User: The target is a lytic transglycosylase domain-containing protein from Enterobacterales, and the binder is an 87-residue minibinder.

Target sequence: MMFKTLVTAFLITSAISSTSYAAKQNCASDAEAEYSVPVGLLSVMSAQEVSRPKDTFYGPMRLYKGVIPFAASGIGATENEIKTNPCQNYRGAAWLLMNKFGGKDTKDIFTAVNVYYYGTHKKEFGPVTINIRKLYQGFR

Starting design: QEKLNRKLTEDEQAIYIELFFEGRELSREEMEKFIKDKIKEYEKGGSEKAKKAVKFLKEVLAIYQKFSKETDGSPDDIMDKIYRYIQ

This is the structural model for those sequences.
Amino acid sequence: MMFKTLVTAFLITSAISSTSYAAKQNCASDAEAEYSVPVGLLSVMSAQEVSRPKDTFYGPMRLYKGVIPFAASGIGATENEIKTNPCQNYRGAAWLLMNKFGGKDTKDIFTAVNVYYYGTHKKEFGPVTINIRKLYQGFR
Amino acid sequence: QEKLNRKLTEDEQAIYIELFFEGRELSREEMEKFIKDKIKEYEKGGSEKAKKAVKFLKEVLAIYQKFSKETDGSPDDIMDKIYRYIQ
């Protein structure tokens, strides 16, 4: 009967979907590719040991709650997805870095990284930005 | 719910994000003063962009003063409520 054959083919497709775990673990690099962030930059940023209150900063990129509505609009996700889903968090951070913090308009991406951590009024690079630049450029 | 249902322009979003970032550790009174000081800063400019910024900041200030009286939350909570009210 036709149903047994279709079920077998459907199970094979389901097994292939279950083996895509590695692609899910690469959320940072996927977000970098999607929004033209320099390769590896989001991973270096995410690895920073920056103490942040959990009720104000969210996800692996420690997104400030005040910018989350703009990231949600930018990537077409919900605010809750950005707060709770690591891949959407990376996508939101990438979009903000490039589209709101000046990343696509600067010759020096670390200017946008400095806005990410310190806002637009800090003219000099803060300690987090300096460390990210050293790590990123030292391993390239 | 009473809302303005107005989409912020790119320039308005930039100003609003600036207020959030720079005001995140201020008291309610300090935040109100910060908004007033930004208005004065932009009023020194004569460009159309500066005039539009003043108009937007005055709108935010008026709503901030209203919601500050109605809400027990932090300045961040008030500013989030303003965003929801405008959008």

How does the binder sit?

Reply: It uses helices 1 and 4. On helix 1, E10 and Q13 engage target K100, while Q13 and I17 rest against target F70. Binder F20, F21 and R24 gather around target Y64, and E22 hydrogen-bonds to target H121. On helix 4, Y83 covers target P69 and F70, D76 hydrogen-bonds to target Y64, and D77 and R84 form salt bridges with target K65 and E79, respectively. All structures and binding effects here are computed predictions, not laboratory measurements.

Each mutant is compared with the working design, the best so far, which begins as this sequence.

User: Is binding to the target preserved in the E18H/F20W mutant?

Reply: Yes, it is predicted to be essentially preserved. H18 leans on target T120, which E18 only grazes. W20 gives up F20's packing and backbone hydrogen bond with target Y64, keeps G66 and reaches P69 and F70. Elsewhere, binder E22 gains hydrogen bonds to T120, while Q13 loses its bond to K100. Gains and losses may cancel, and the pair is not kept.

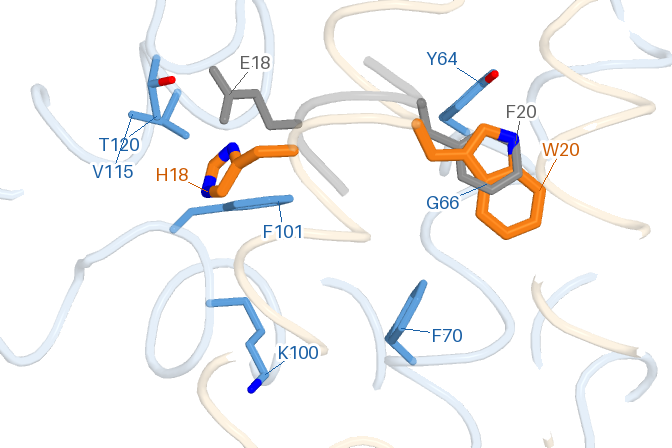
E18H/F20W with target Y64, G66, F70 and T120, showing old side chains in gray, new ones in orange and target residues in blue. Throughout, dashed lines are the polar contacts of just the one model drawn; only those that persist from model to model count as bonds in the text.

User: What's the effect of R24K on binding?

Reply: Neutral, as predicted. Lysine still lies against target Y64, avoids arginine's close approach to the like-charged target R52, and hydrogen-bonds to the Y117 backbone. That brings no overall gain, so R24 stays.

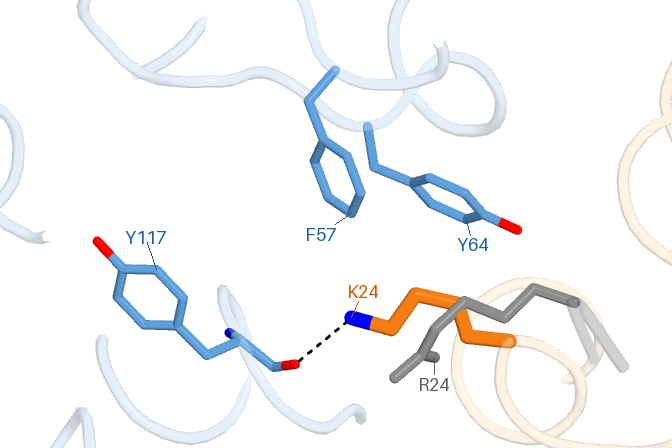
R24K with target F57, Y64 and Y117.

User: Does E18R make the association less stable?

Reply: Yes, the modelled association becomes less stable. E18 just brushes target T120 and H121, and with arginine the binder cannot be placed reliably. A long positive side chain may suit this edge poorly.

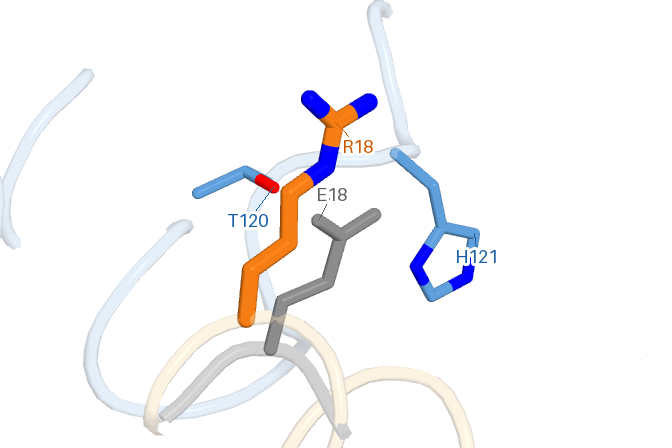
E18R with target T120 and H121.

User: Is binding preserved with Q13W?

Reply: No, predicted binding is reduced. Glutamine both touches target F70 and hydrogen-bonds to K100. The mutant has no dependable pose, but a bulky indole presumably cannot reproduce that arrangement.

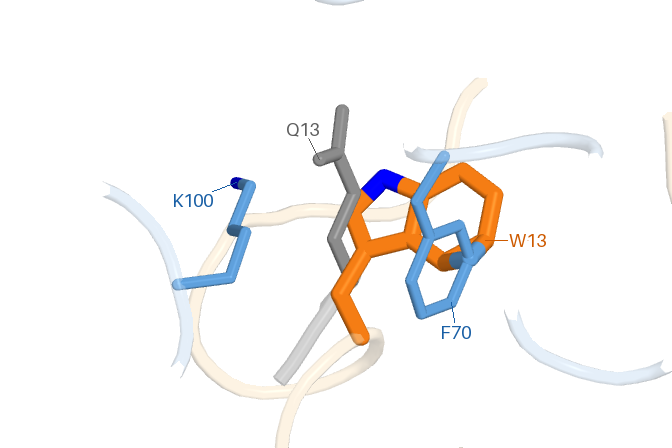
Q13W with target F70 and K100.

User: What's the effect of Q13N?

Reply: Negative, in the prediction, and the binder's placement is uncertain. Asparagine keeps the amide but is a carbon shorter, perhaps too short to serve target F70 and K100 together.

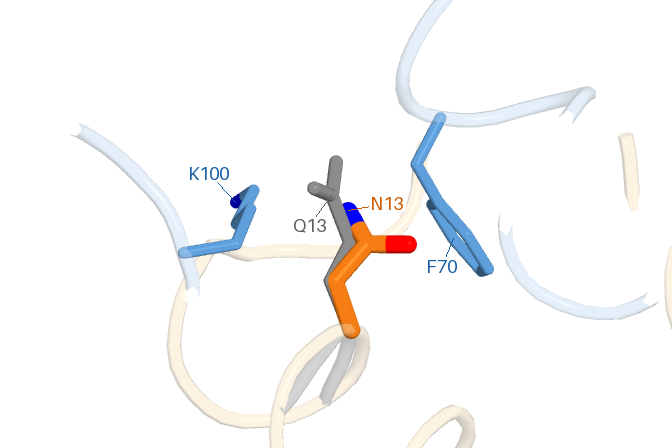
Q13N laid onto the earlier design's pose, with target F70 and K100.

User: Does R84K make the association less stable?

Reply: Yes, it is predicted to be less stable, with no trustworthy pose. R84 forms a salt bridge with target E79. Lysine keeps the charge, so arginine's reach and broader hydrogen-bonding head may be what matter.

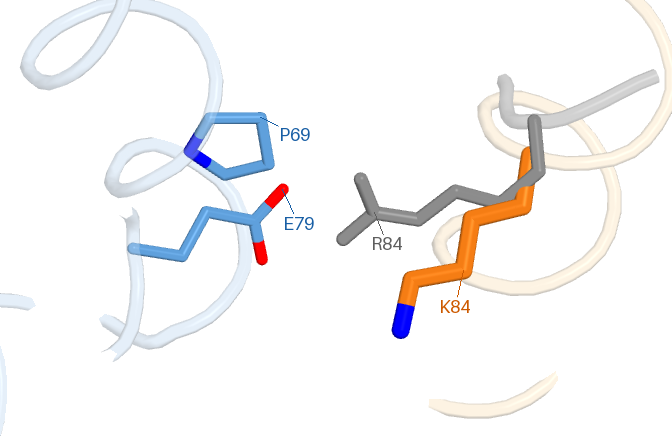
R84K with target P69 and E79.

User: Is binding preserved with E10M?

Reply: No, computed binding is reduced, and the docking becomes doubtful. Uncharged methionine cannot replace E10's salt bridge to target K100, which probably explains the loss.

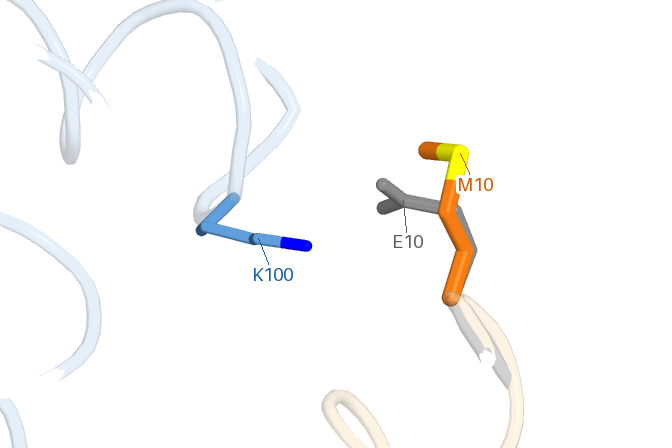
E10M laid onto the earlier design's pose, with target K100.

User: What's the effect of Q13I?

Reply: Negative, according to the model, which finds no convincing pose. Isoleucine could in principle pack against target F70, but it lacks glutamine's polar tip for K100.

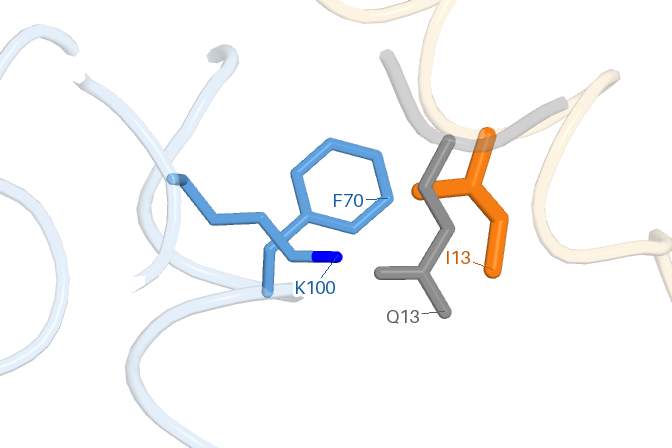
Q13I with target F70 and K100.

User: Does L8V make the association less stable?

Reply: Yes, predicted stability falls, and the binding geometry is unresolved. Binder L8 sits in a loop without lasting target contact, so the contacts don't explain this. The shorter valine might disturb the binder's own packing.

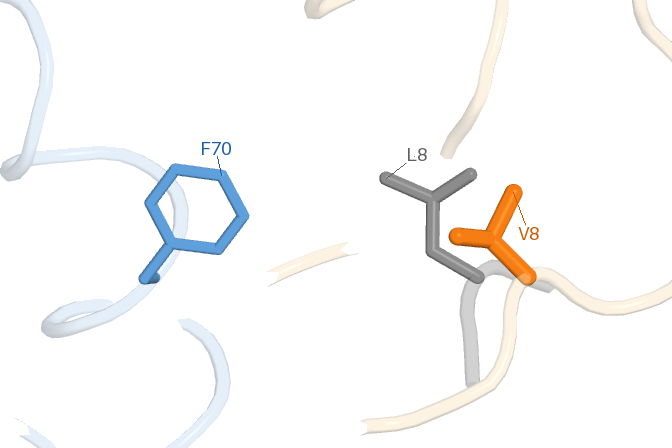
L8V laid onto the earlier design's pose, with target F70.

User: Is binding preserved with E18S?

Reply: Yes, essentially preserved in the prediction. The small serine drops the faint contact with target T120 and H121, and binder E22 loses its hydrogen bond to H121. Neither seems essential, but the substitution is not adopted.

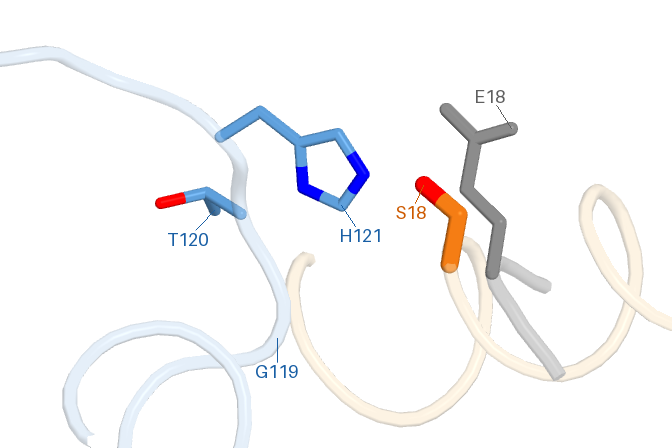
E18S with target G119, T120 and H121.

User: What's the effect of F21H?

Reply: Neutral, as computed. F21 nestles among target Y64, F101 and G119. Histidine keeps F101, meets Y116 and hydrogen-bonds to the V115 and Y116 backbone, while binder E22 picks up T120. Polar contacts apparently offset the lost packing, and F21 stays.

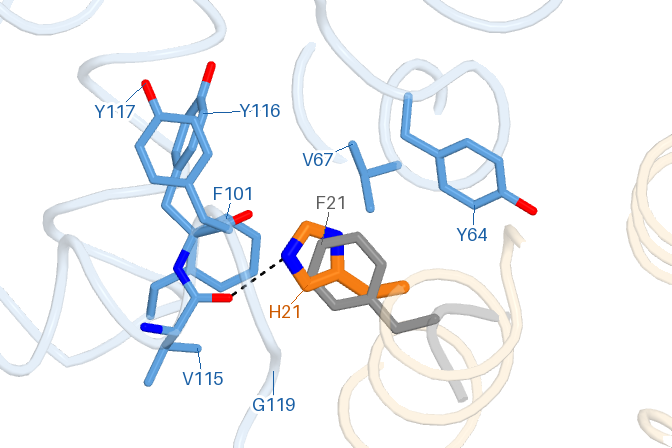
F21H with target Y64, F101, V115, Y116 and G119.

User: Does Q13V make the association less stable?

Reply: Yes, the model makes it less stable and cannot settle on a pose. Valine is short and cannot hydrogen-bond to target K100. Together with tryptophan, asparagine and isoleucine, this suggests the spot beside F70 needs both glutamine's length and its amide.

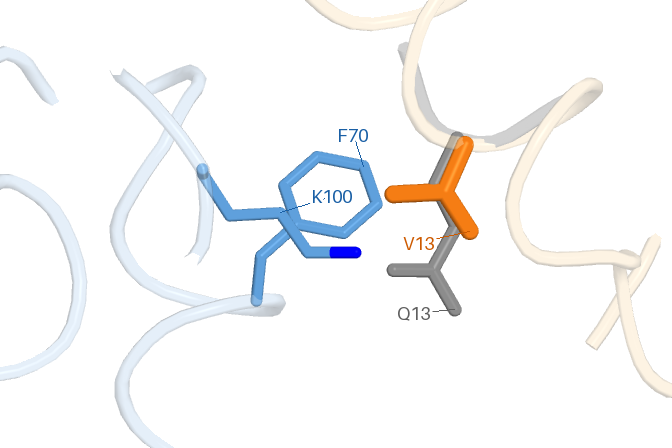
Q13V laid onto the earlier design's pose, with target F70 and K100.

User: Is binding preserved with R24W?

Reply: Yes, predicted binding is about the same. Tryptophan leaves target Y64 and lies against R52, replacing a like-charge encounter with packing, while binder E22 loses its bond to H121. Position 24 seems tolerant, and the working design is still the starting sequence.

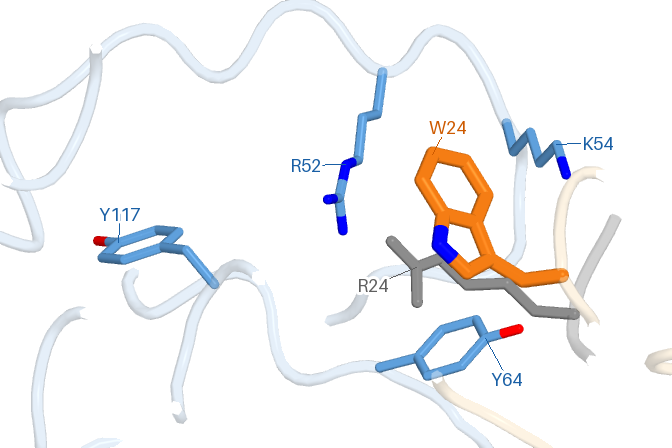
R24W with target R52, Y64 and Y117.

User: What's the effect of Y16H?

Reply: Strongly positive in the prediction, and this becomes the working design. Y16 only skims target F70, and H16 has no steady contact, so local contacts don't explain the gain. Elsewhere, binder F21 trades target F101 for Y118, binder F34 meets H121, and E22 loses its H121 hydrogen bond. Binder D76 exchanges packing on K65 for a salt bridge. The smaller ring may let the binder seat differently.

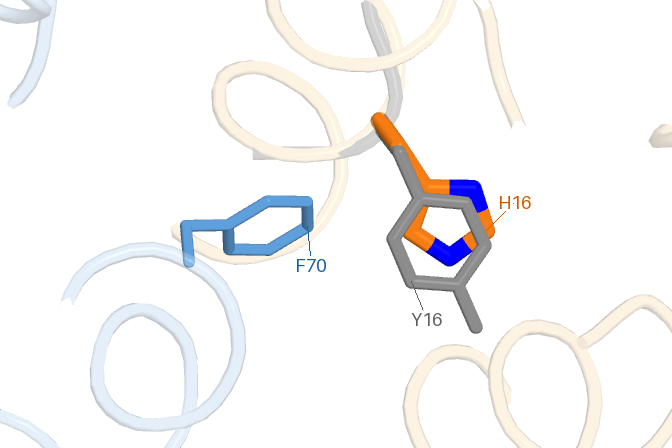
Y16H with target F70.

User: Does A14D make the association less stable?

Reply: No, the predicted association becomes more stable. Alanine makes no sustained contact, whereas aspartate forms a salt bridge with target K100, a likely source of the gain. Binder F21 also regains target F101, and F34 leaves H121. A14D joins Y16H in the working design.

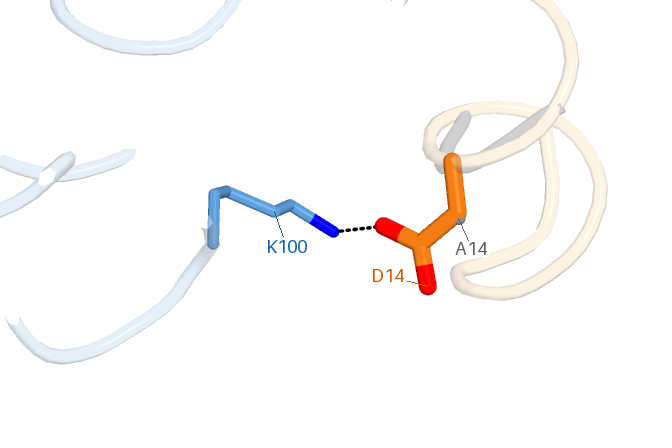
A14D with target K100.

User: Is binding preserved with Y83E?

Reply: No, predicted binding is greatly reduced, and no credible pose emerges. Y83 covers target P69 and F70, and a charged carboxylate is probably a poor partner for that nonpolar patch.

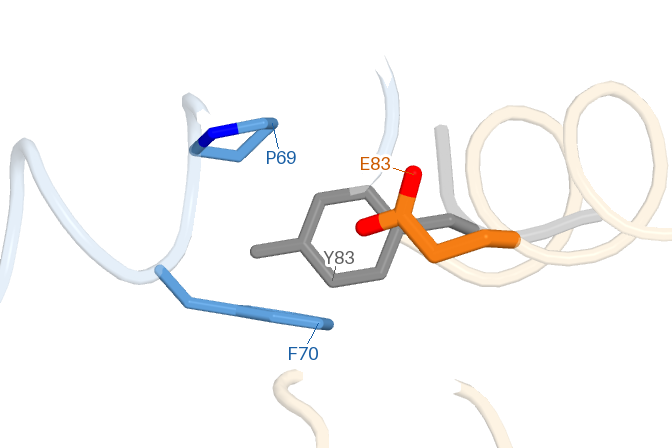
Y83E with target P69 and F70.

User: What's the effect of S74P/Y83L?

Reply: Positive, as modelled, and both substitutions enter the working design. Leucine keeps tyrosine's packing against target P69 and F70, suggesting that a nonpolar side chain serves without being aromatic. Loop position 74 stays off the target as either serine or proline, though proline might stiffen the loop. Neither substitution can be credited alone.

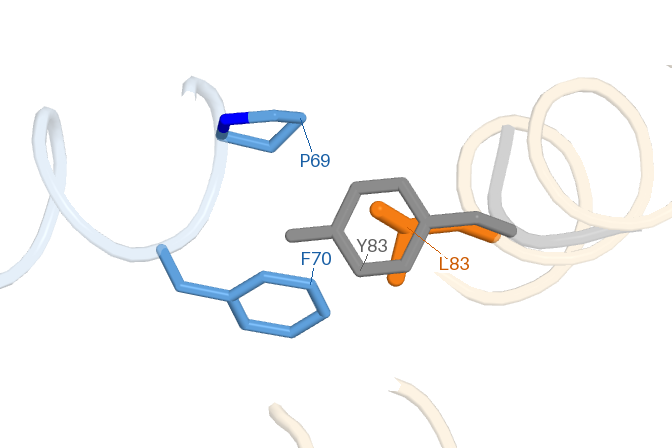
Y83L with target P69 and F70.

User: Does E22V make the association less stable?

Reply: No, it is predicted to become more stable, and E22V is kept. In the working design, E22 touches target H121 without a hydrogen bond, so valine may supply that contact without the cost of partly burying a charge. Binder F21 also gains packing on target Y64, and R24 gains packing and a salt bridge with target D55.

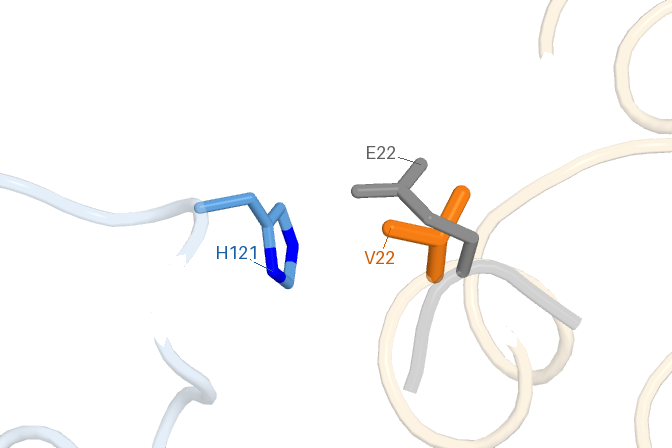
E22V with target H121.

User: Which design comes out best overall?

Reply: The one carrying A14D/Y16H/E22V/S74P/Y83L. Its predicted binding is far better than the starting design's, and its interface is modelled with confidence.

Final design: QEKLNRKLTEDEQDIHIELFFVGRELSREEMEKFIKDKIKEYEKGGSEKAKKAVKFLKEVLAIYQKFSKETDGPPDDIMDKILRYIQ

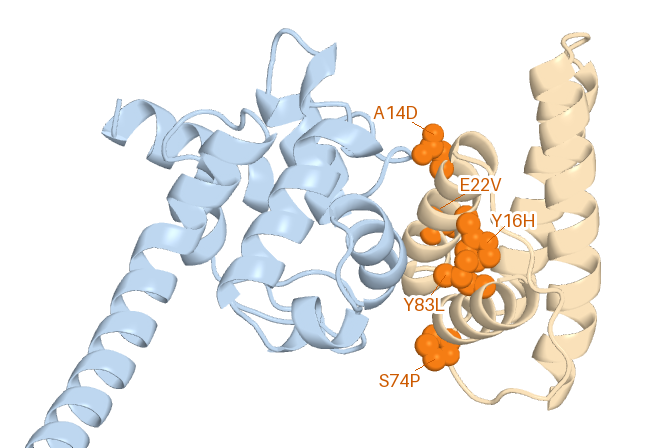
The final complex, with the target in pale blue, the binder in pale orange and side chains that differ from the start as orange spheres.

User: What does this target want from a binder?

Reply: The predictions favor a nonpolar center bordered by matched charges. Binder I17, F20 and L83 cover the target patch formed by G66, P69 and F70, while F21 fits among Y64, V67, F101, Y118 and G119. Position 21 also accepts histidine, and position 83 suits leucine or tyrosine. Histidine is favored over tyrosine at 16, where it rests on F70 in the final model, and valine over glutamate at 22, against H121.

Around that center, target K100 favors glutamine at 13 and aspartate at 14. Binder D76 and D77 pair with target K65, R84 with E79, E25 with K122, and R24 with D55, although position 24 tolerates lysine or tryptophan in the starting design.

The predictions argue against glutamate at 83, arginine at 18, lysine at 84 and any of the tested replacements for Q13. They also favor keeping E10 and L8, even though neither has a steady target contact in the final model.